Nanobody variants against kinase-associated protein B

The target was kinase-associated protein B from Bacillales: MKKVQAPYKSGIYIGEPMEEKGDKTLIKVLAVSKHPNQGDLHHPKSTDVPLFHERKALAENEKVWVPTALAQEYEGEVPDYKASLREALDRLEEKLKNEQNEYGEKALKNIETLKQDYHL

The starting nanobody, numbered sequentially rather than by an antibody scheme, was: DVQLVESGGGLVQPGGSLRLSCAASGFTSSIDGESWFRQAPGKEREFIGAIIVEEGITYYADSEKGRFTISRDNSKNTLYLQMNSLRPEDTAVYYCAANNPDSFFFEEELDYWGQGTLVTVSS

This is the structural model for those sequences.
């Protein structure tokens, strides 16, 4: 069975292609390669939003449309979904610790909430 | 606002190489990804490839694998397209495009486009 790696918004996922229509492919999420960014993606200039909205990764088996050209064939083993989510979130957390700015501090608070939401 | 300016186009013989540049200026912190497209005369615009700016991960259209390479110099806010082994069917106007945060790489959702640079492959 063919697998793909594709971006969706600021996250990157390993998925199973389900359907193609035009230049789009429907993928079913199997694992998380990169966790979505927090905060600034929503409202870089807005004054009427909560600071740094929490952004969850796509759920296991969630289906989303991605451009077919960005659904790159994935040759490796597909990791367990929950393990991949933990690793992706850990990588994001380490990146944010190195930001050493107000954005990083606020996004790290989101990471702690996400750990609870994901039961990690 | 973000402005994108392509350069490096020109006339090249079959089998030759060109490197295109796309310089971004303005408020670039809102860009999540950048893409190359091309449009040959009388044809629809065609996706070439993309890069996720933060991660440096590149994607290529299947038809272009192996001949074209996308790279980016983040310190200069400049996207590159290296084209090798050029063929007459590569003749087109080449465009770079970029998206805002939370937009994705569907062509109709790309917020910023350059004016294009012409590449002609002919003997």
């Amino acid at each position: 069975m063919k697998k793909v790696q594709a971006p969706y918004k600021s996250g990157i996922y390993i998925g199973e292609p389900m359907e193609e229509k035009g230049d789009k492919t429907l993928i079913k999420v199997l694992a998380v390669s990169k966790h979505p960014n927090q905060g600034d993606l929503h409202h870089p200039k807005s004054t009427d939003v909560p600071l740094f909205h929490e952004r969850k990764a796509l759920a296991e088996n969630e289906k989303v449309w991605v451009p077919t050209a960005l659904a790159q064939e994935y040759e490796g083993e597909v990791p367990d979904y929950k393990a991949s989510l933990r690793e992706a979130l850990d990588r994001l957390e380490e990146k944010l610790k190195n930001e050493q700015n107000e954005y990083g501090e606020k996004a790290l608070k989101n990471i702690e909430t996400l750990k609870q939401d994901y039961h990690l | 606002d973000v402005q994108l300016v392509e350069s490096g186009g020109g006339l090249v013989q079959p089998g030759g190489s060109l490197r295109l540049s796309c310089a971004a200026s303005g408020f670039t912190s809102s860009i999540d990804g950048e893409s190359w497209f091309r449009q040959a005369p009388g044809k629809e615009r065609e996706f070439i490839g993309a890069i996720i700016v933060e991660e440096g991960i590149t994607y290529y259209a299947d038809s272009e694998k192996g001949r074209f390479t996308i790279s980016r110099d983040n310190s200069k806010n400049t996207l590159y397209l290296q084209m090798n082994s050029l063929r007459p069917e590569d003749t087109a106007v080449y465009y770079c495009a970029a998206n805002n945060p939370d937009s994705f790489f569907f062509e109709e959702e790309l917020d910023y486009w350059g004016q294009g640079t012409l590449v002609t492959v002919s003997s």

All structures and binding effects described here were inferred by computation, and none was measured.

Put simply, Phe105 to His in CDR3 was predicted to make the binder hold the target less tightly. Phe105 had rested against target Pro7 and Leu70, whereas the variant could not be placed with confidence. A smaller, more polar ring probably suited this nonpolar patch less well.

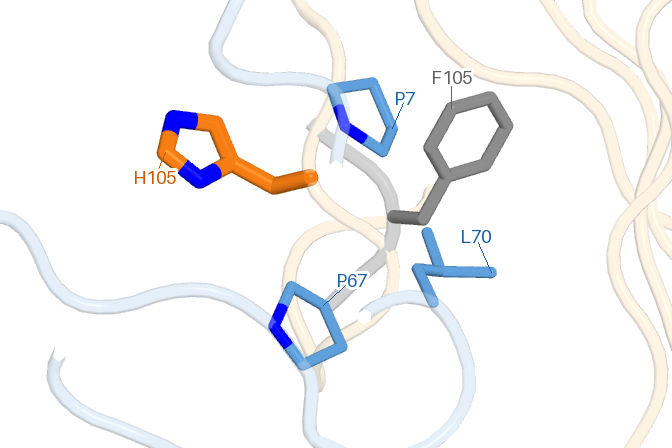
Phe105 to His, overlaid on the earlier pose, with the old side chain gray, the new one orange and target Pro7, Pro67 and Leu70 blue. Each close-up shows one of several predicted models, with close polar atoms joined by dashes; the text follows the consensus of the predictions, so the two can differ.

For Glu55 to Trp together with Asp102 to Trp, the computed verdict was that binding worsened. Binder Glu55 had contacted target Ile12 and Lys34, and binder Asp102 had contacted target Leu41. No reliable pose emerged with bulky indoles replacing these acids, and neither mutation could be blamed alone.

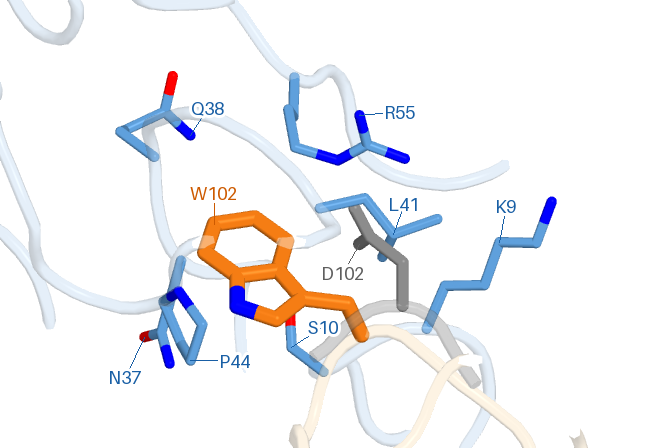
Asp102 to Trp, with target residues including Ser10, Leu41 and Arg55.

With Ile52 to Leu and Glu54 to Tyr, both in CDR2, the predicted binding outlook was negative. Ile52 had touched target Pro7, and Glu54 had formed a salt bridge with target Lys95. The variant's placement was uncertain; loss of the charge pair was a plausible cause, but was not isolated.

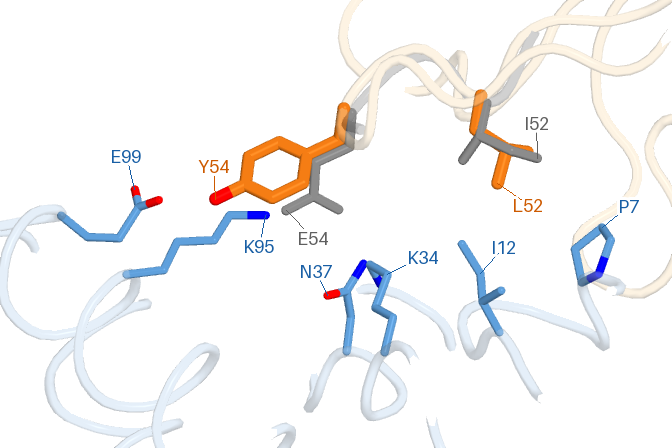
Ile52 to Leu and Glu54 to Tyr, overlaid on the earlier pose near target Pro7, Ile12, Lys34 and Lys95.

Glu54 to Asp plus Glu55 to Asp made modelled binding weaker. The glutamates had reached target Lys95, Ile12 and Lys34, while the aspartates gave no dependable arrangement. Because the charges were preserved and each side chain lost a methylene, reach may have mattered at one or both positions.

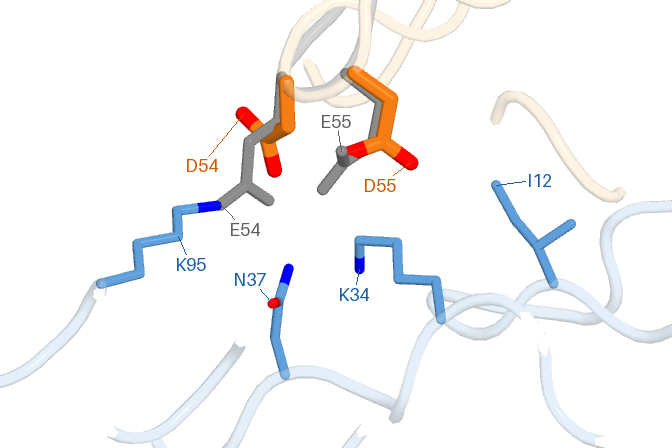
Glu54 to Asp and Glu55 to Asp, overlaid on the earlier pose near target Ile12, Lys34 and Lys95.

The Tyr59 to Asp variant appeared to have lower predicted affinity than the current lead, still the starting design. This CDR2 tyrosine had lain against target Leu70 and Gln72. The new contacts could not be established, but a short, charged side chain would presumably cover the leucine poorly.

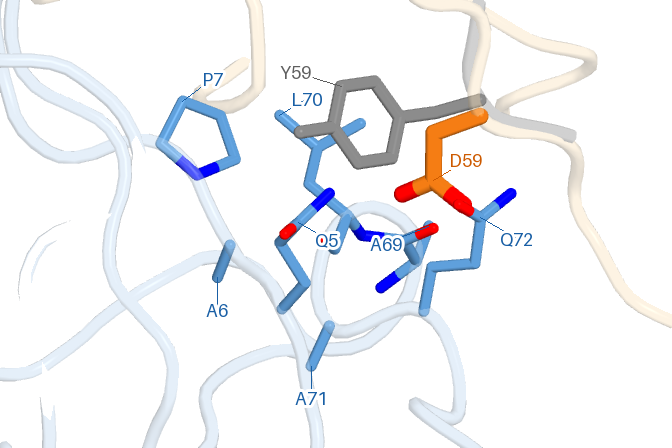
Tyr59 to Asp, overlaid on the earlier pose near target Pro7, Leu70 and Gln72.

In short, Glu55 to Arg was expected to loosen the binder's grip. Glutamate had sat beside target Ile12 and Lys34, and arginine yielded no trustworthy pose. Bringing a positive charge close to that lysine may have been unfavorable.

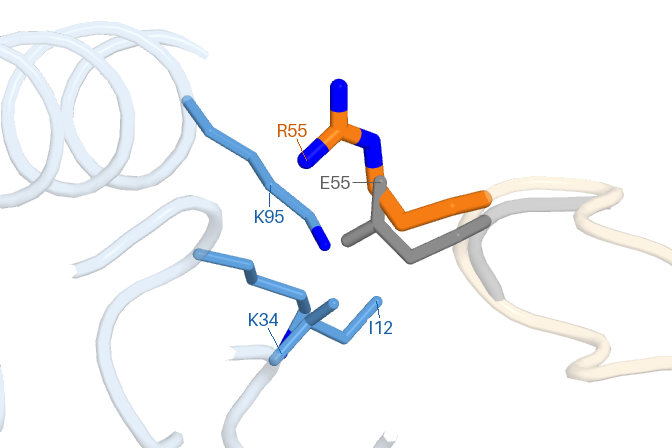
Glu55 to Arg, overlaid on the earlier pose near target Ile12, Lys34 and Lys95.

The verdict on Glu55 to Ser was that predicted binding worsened, again without a well-defined complex. Serine lacked both the length to cover target Ile12 and the charge to complement target Lys34. Together, the variants at binder position 55 suggested a preference for a long, acidic side chain.

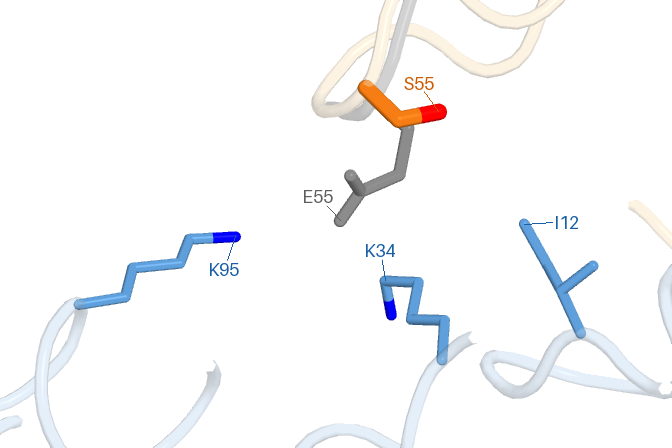
Glu55 to Ser, overlaid on the earlier pose near target Ile12, Lys34 and Lys95.

For Asp32 to Pro with Phe106 to Tyr, the computed outlook was unfavorable. Asp32 in CDR1 had only grazed target Lys9 and Ser10, while Phe106 in CDR3 had leaned on target Lys24, Val66 and Pro67. With the pose unresolved, the effects of a constrained backbone and an added hydroxyl could not be separated.

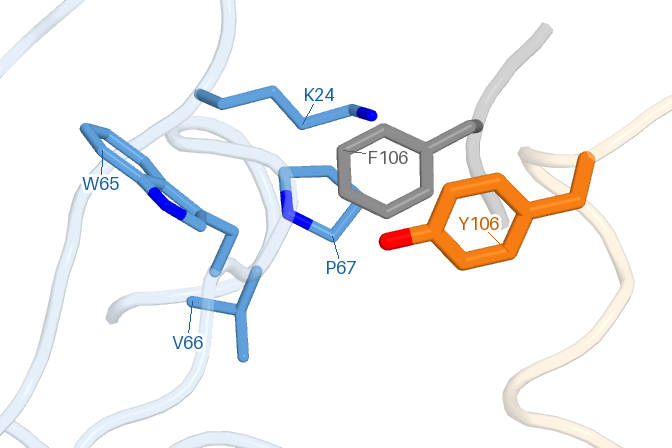
Phe106 to Tyr, with target Lys24, Trp65, Val66 and Pro67.

Phe27 to Leu in CDR1 made predicted binding stronger, and this variant became the current lead. Neither side chain touched the target consistently, so direct contacts did not explain the gain. Elsewhere, binder Asp102 gained contact with target His42, and binder Glu108 approached the like-charged target Asp23, suggesting an indirect adjustment of the loops.

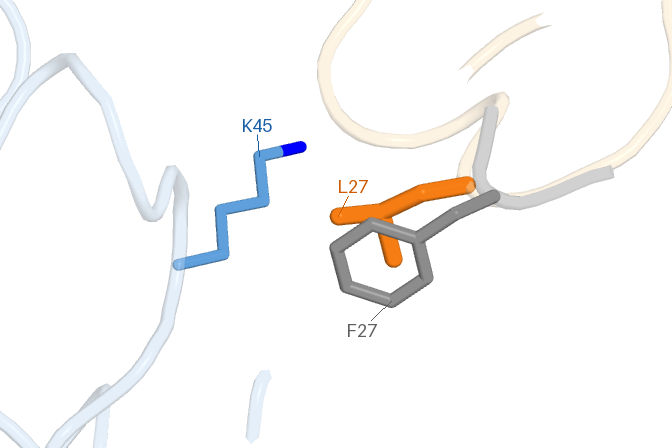
Phe27 to Leu, with target Lys45.

Seemingly, the Glu108 to Trp variant had lower modelled affinity than the current lead. Although close to target Asp23, this CDR3 glutamate had formed a salt bridge with target Lys24. Tryptophan left the binder without a convincing placement, so its bulk or the lost attraction may have outweighed any relief of repulsion.

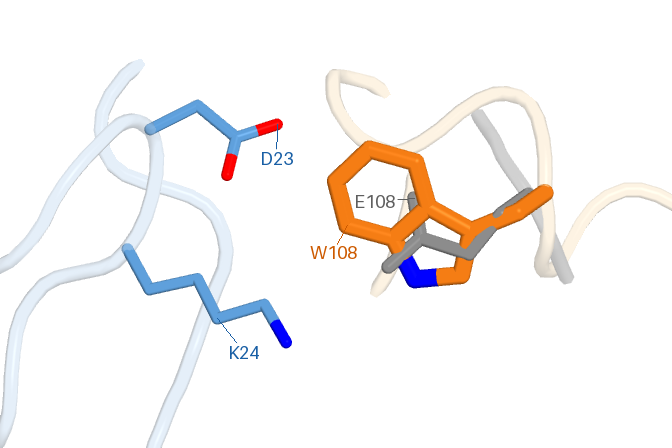
Glu108 to Trp, overlaid on the earlier pose near target Asp23 and Lys24.

Put simply, Asp32 to Asn was predicted to make the binder hold on far more tightly. Aspartate had made no persistent contact, whereas asparagine hydrogen-bonded to the backbone of target Lys9, probably because an amide can donate a hydrogen bond and a carboxylate cannot. Binder Pro101 also gained a backbone-to-backbone hydrogen bond with target Ser10, and binder Phe105 met target Lys9. The salt bridge to target Lys34 passed from binder Glu55 to Glu54, and binder Glu108 no longer lay close to target Asp23. The mutation was carried forward with Leu27.

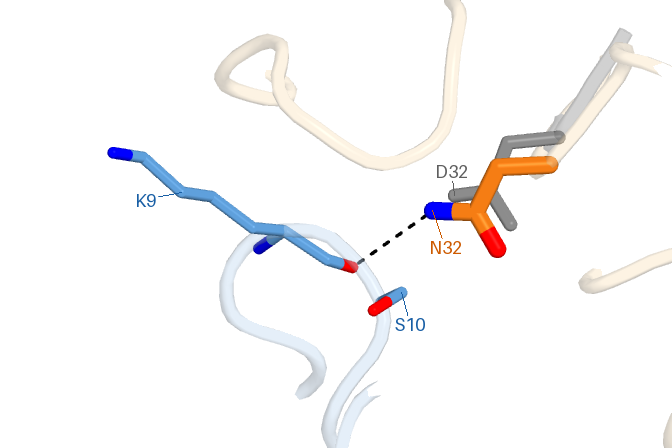
Asp32 to Asn, with target Lys9 and Ser10.

For Leu27 to Phe combined with Pro101 to Phe, the computed verdict was that binding worsened greatly. Pro101 in CDR3 had bonded to the target's Ser10 backbone and touched its Leu41; Phe101 instead met target His42. Restoring Phe27 removed marginal contact with target His42 and His43. Binder Glu54 and Asp102 gained hydrogen bonds, but those from binder Asn32 to target Lys9 and binder Asn100 to target His42 disappeared. Proline may have held the loop in shape, although the reversal at position 27 probably also contributed.

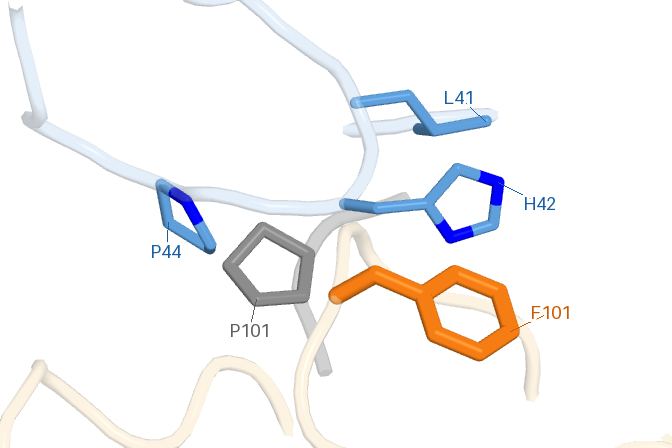
Pro101 to Phe, with the earlier binder overlaid on the new pose near target Leu41, His42 and Pro44.

With Ile52 to Leu and Phe104 to Gly, the predicted outlook was positive, and both mutations entered the current lead. Leu52 kept the contact with target Pro7 and added target Ile12. Phe104 in CDR3 had lain against target Tyr8 and Lys9, while glycine only brushed that lysine. Binder Asn32 gained contact with target Ser10, and binder Glu55 recovered its salt bridge to target Lys34, but binder Glu108 lost its bridge to target Lys24. Neither mutation could be credited alone, and Leu52 had earlier appeared in a poorer variant alongside Tyr54.

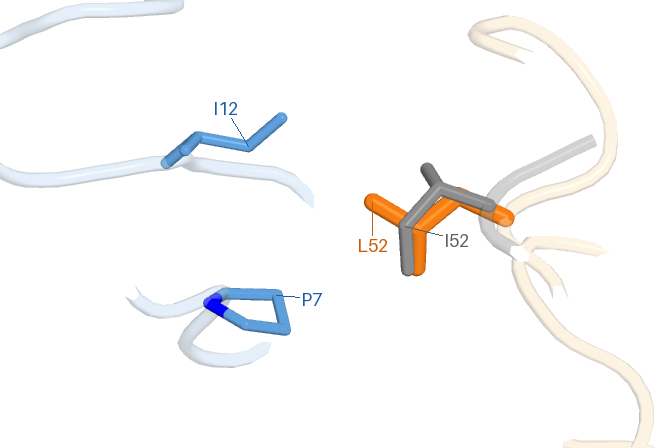
Ile52 to Leu, with target Pro7 and Ile12.

Phe106 to Leu made essentially no difference to modelled binding and was not retained. Leucine preserved the contacts with target Lys24, Val66 and Pro67 but lost target Trp65, while binder Glu108 regained its salt bridge to target Lys24. A nonaromatic hydrophobic side chain thus seemed sufficient here.

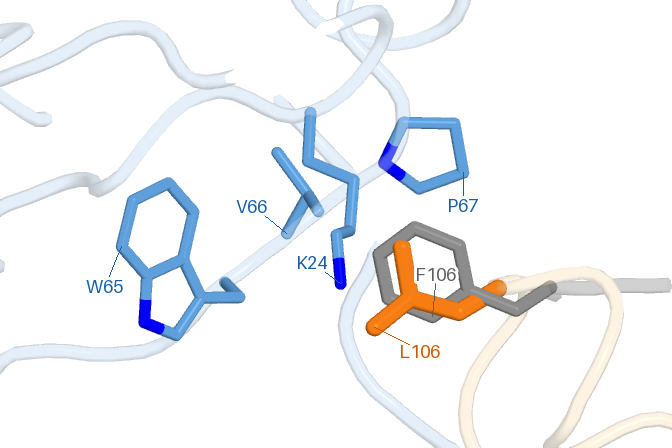
Phe106 to Leu, with target Lys24, Trp65, Val66 and Pro67.

The Leu52 to Phe variant appeared to have about the same predicted affinity as the current lead, which kept leucine. The ring added target Ser10 and Lys34 to the existing contacts with Pro7 and Ile12. However, binder Glu55 lost its salt bridge to target Lys34, possibly offsetting the broader packing.

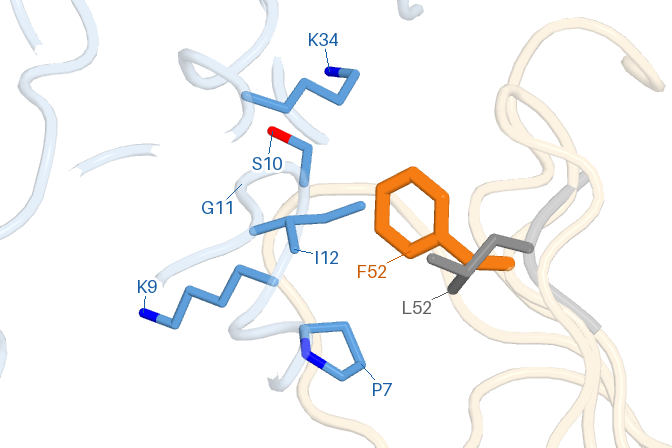
Leu52 to Phe, with target residues including Pro7, Ser10, Ile12 and Lys34.

In short, Asn100 to Tyr with Phe106 to Tyr was expected to make the binder attach less tightly. Tyr100 still touched target His42 but lacked the hydrogen bond that asparagine had made to it. Tyr106 retained target Lys24, Val66 and Pro67 and lost Trp65. Since Leu106 had shed that same contact harmlessly, the missing hydrogen bond or the new hydroxyl at position 106 seemed likelier causes.

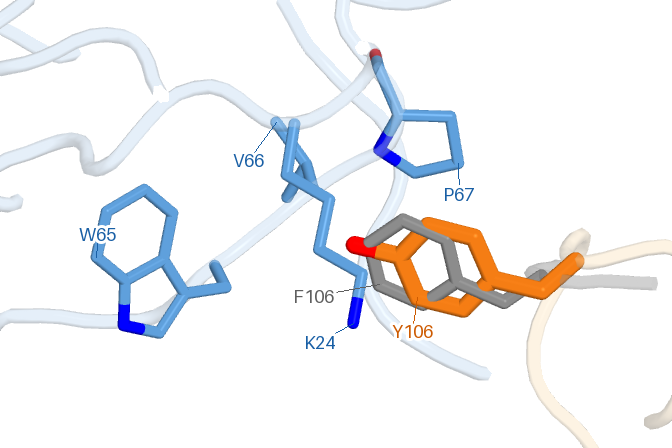
Phe106 to Tyr, with target Lys24, Trp65, Val66 and Pro67.

The verdict on Gly33 to Ala was that computed binding held about steady, and the current lead was unchanged. Neither residue at this CDR1 position made lasting contact with the target, so the extra methyl group apparently had little to add or disturb.

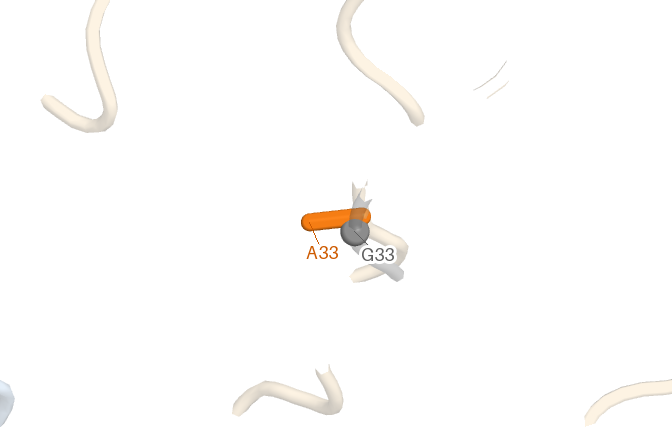
Gly33 to Ala, with no target residue near enough to be drawn.

For Asp102 to Val, the predicted binding outlook was neutral, and aspartate was kept. Its salt bridge with target Arg55 gave way to packing of valine against the same arginine. The nonpolar contact may have roughly compensated for the lost charge pair.

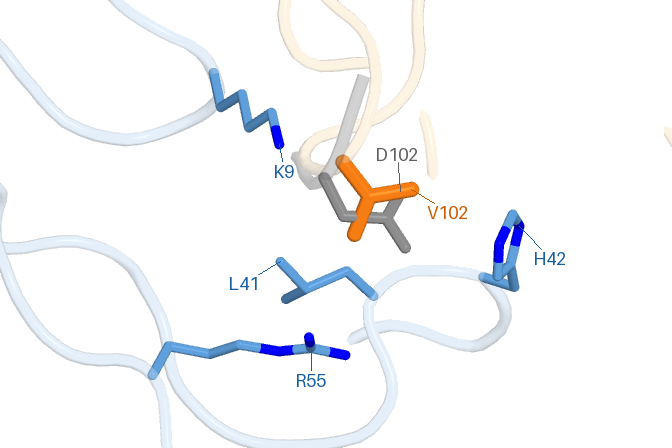
Asp102 to Val, with target Lys9, Leu41, His42 and Arg55.

The best design overall carried Phe27 to Leu, Asp32 to Asn, Ile52 to Leu and Phe104 to Gly. It had a confidently modelled interface and was predicted to bind far better than the start. Its sequence was: DVQLVESGGGLVQPGGSLRLSCAASGLTSSINGESWFRQAPGKEREFIGAILVEEGITYYADSEKGRFTISRDNSKNTLYLQMNSLRPEDTAVYYCAANNPDSGFFEEELDYWGQGTLVTVSS

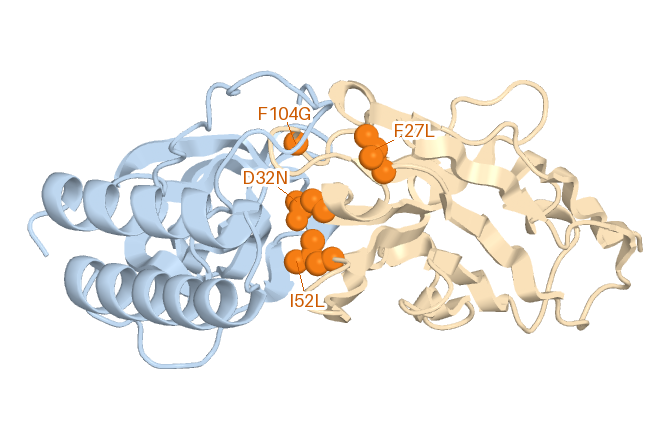
The whole final complex, with the target pale blue, the binder pale orange and side chains differing from the start as orange spheres.

Overall, the predictions favored a binder that combined polar anchors with hydrophobic cover. The clearest preference was for a neutral amide at binder position 32, bonded to the backbone of target Lys9. Binder Pro101 bonded to target Ser10 and binder Asn100 to target His42, although neither was varied alone. The nonpolar surface around target Pro7, Ile12, Pro67 and Leu70 was covered by binder Leu52 and the rings of Tyr59, Phe105, Phe106 and framework Phe47. Long acidic side chains at binder positions 54 and 55 complemented target Lys95 and Lys34, and leucine was preferred to phenylalanine at binder position 27.

The predictions tolerated Phe52, Leu106, Ala33 and Val102 in the binder, and needed no ring at position 104 when Leu52 was present. They disfavored histidine at 105, aspartate at 59, arginine or serine at 55, shortening both CDR2 glutamates, and tryptophan at 108. Combinations placing large aromatic residues at 100 or 101, where hydrogen bonds were lost, were also disfavored.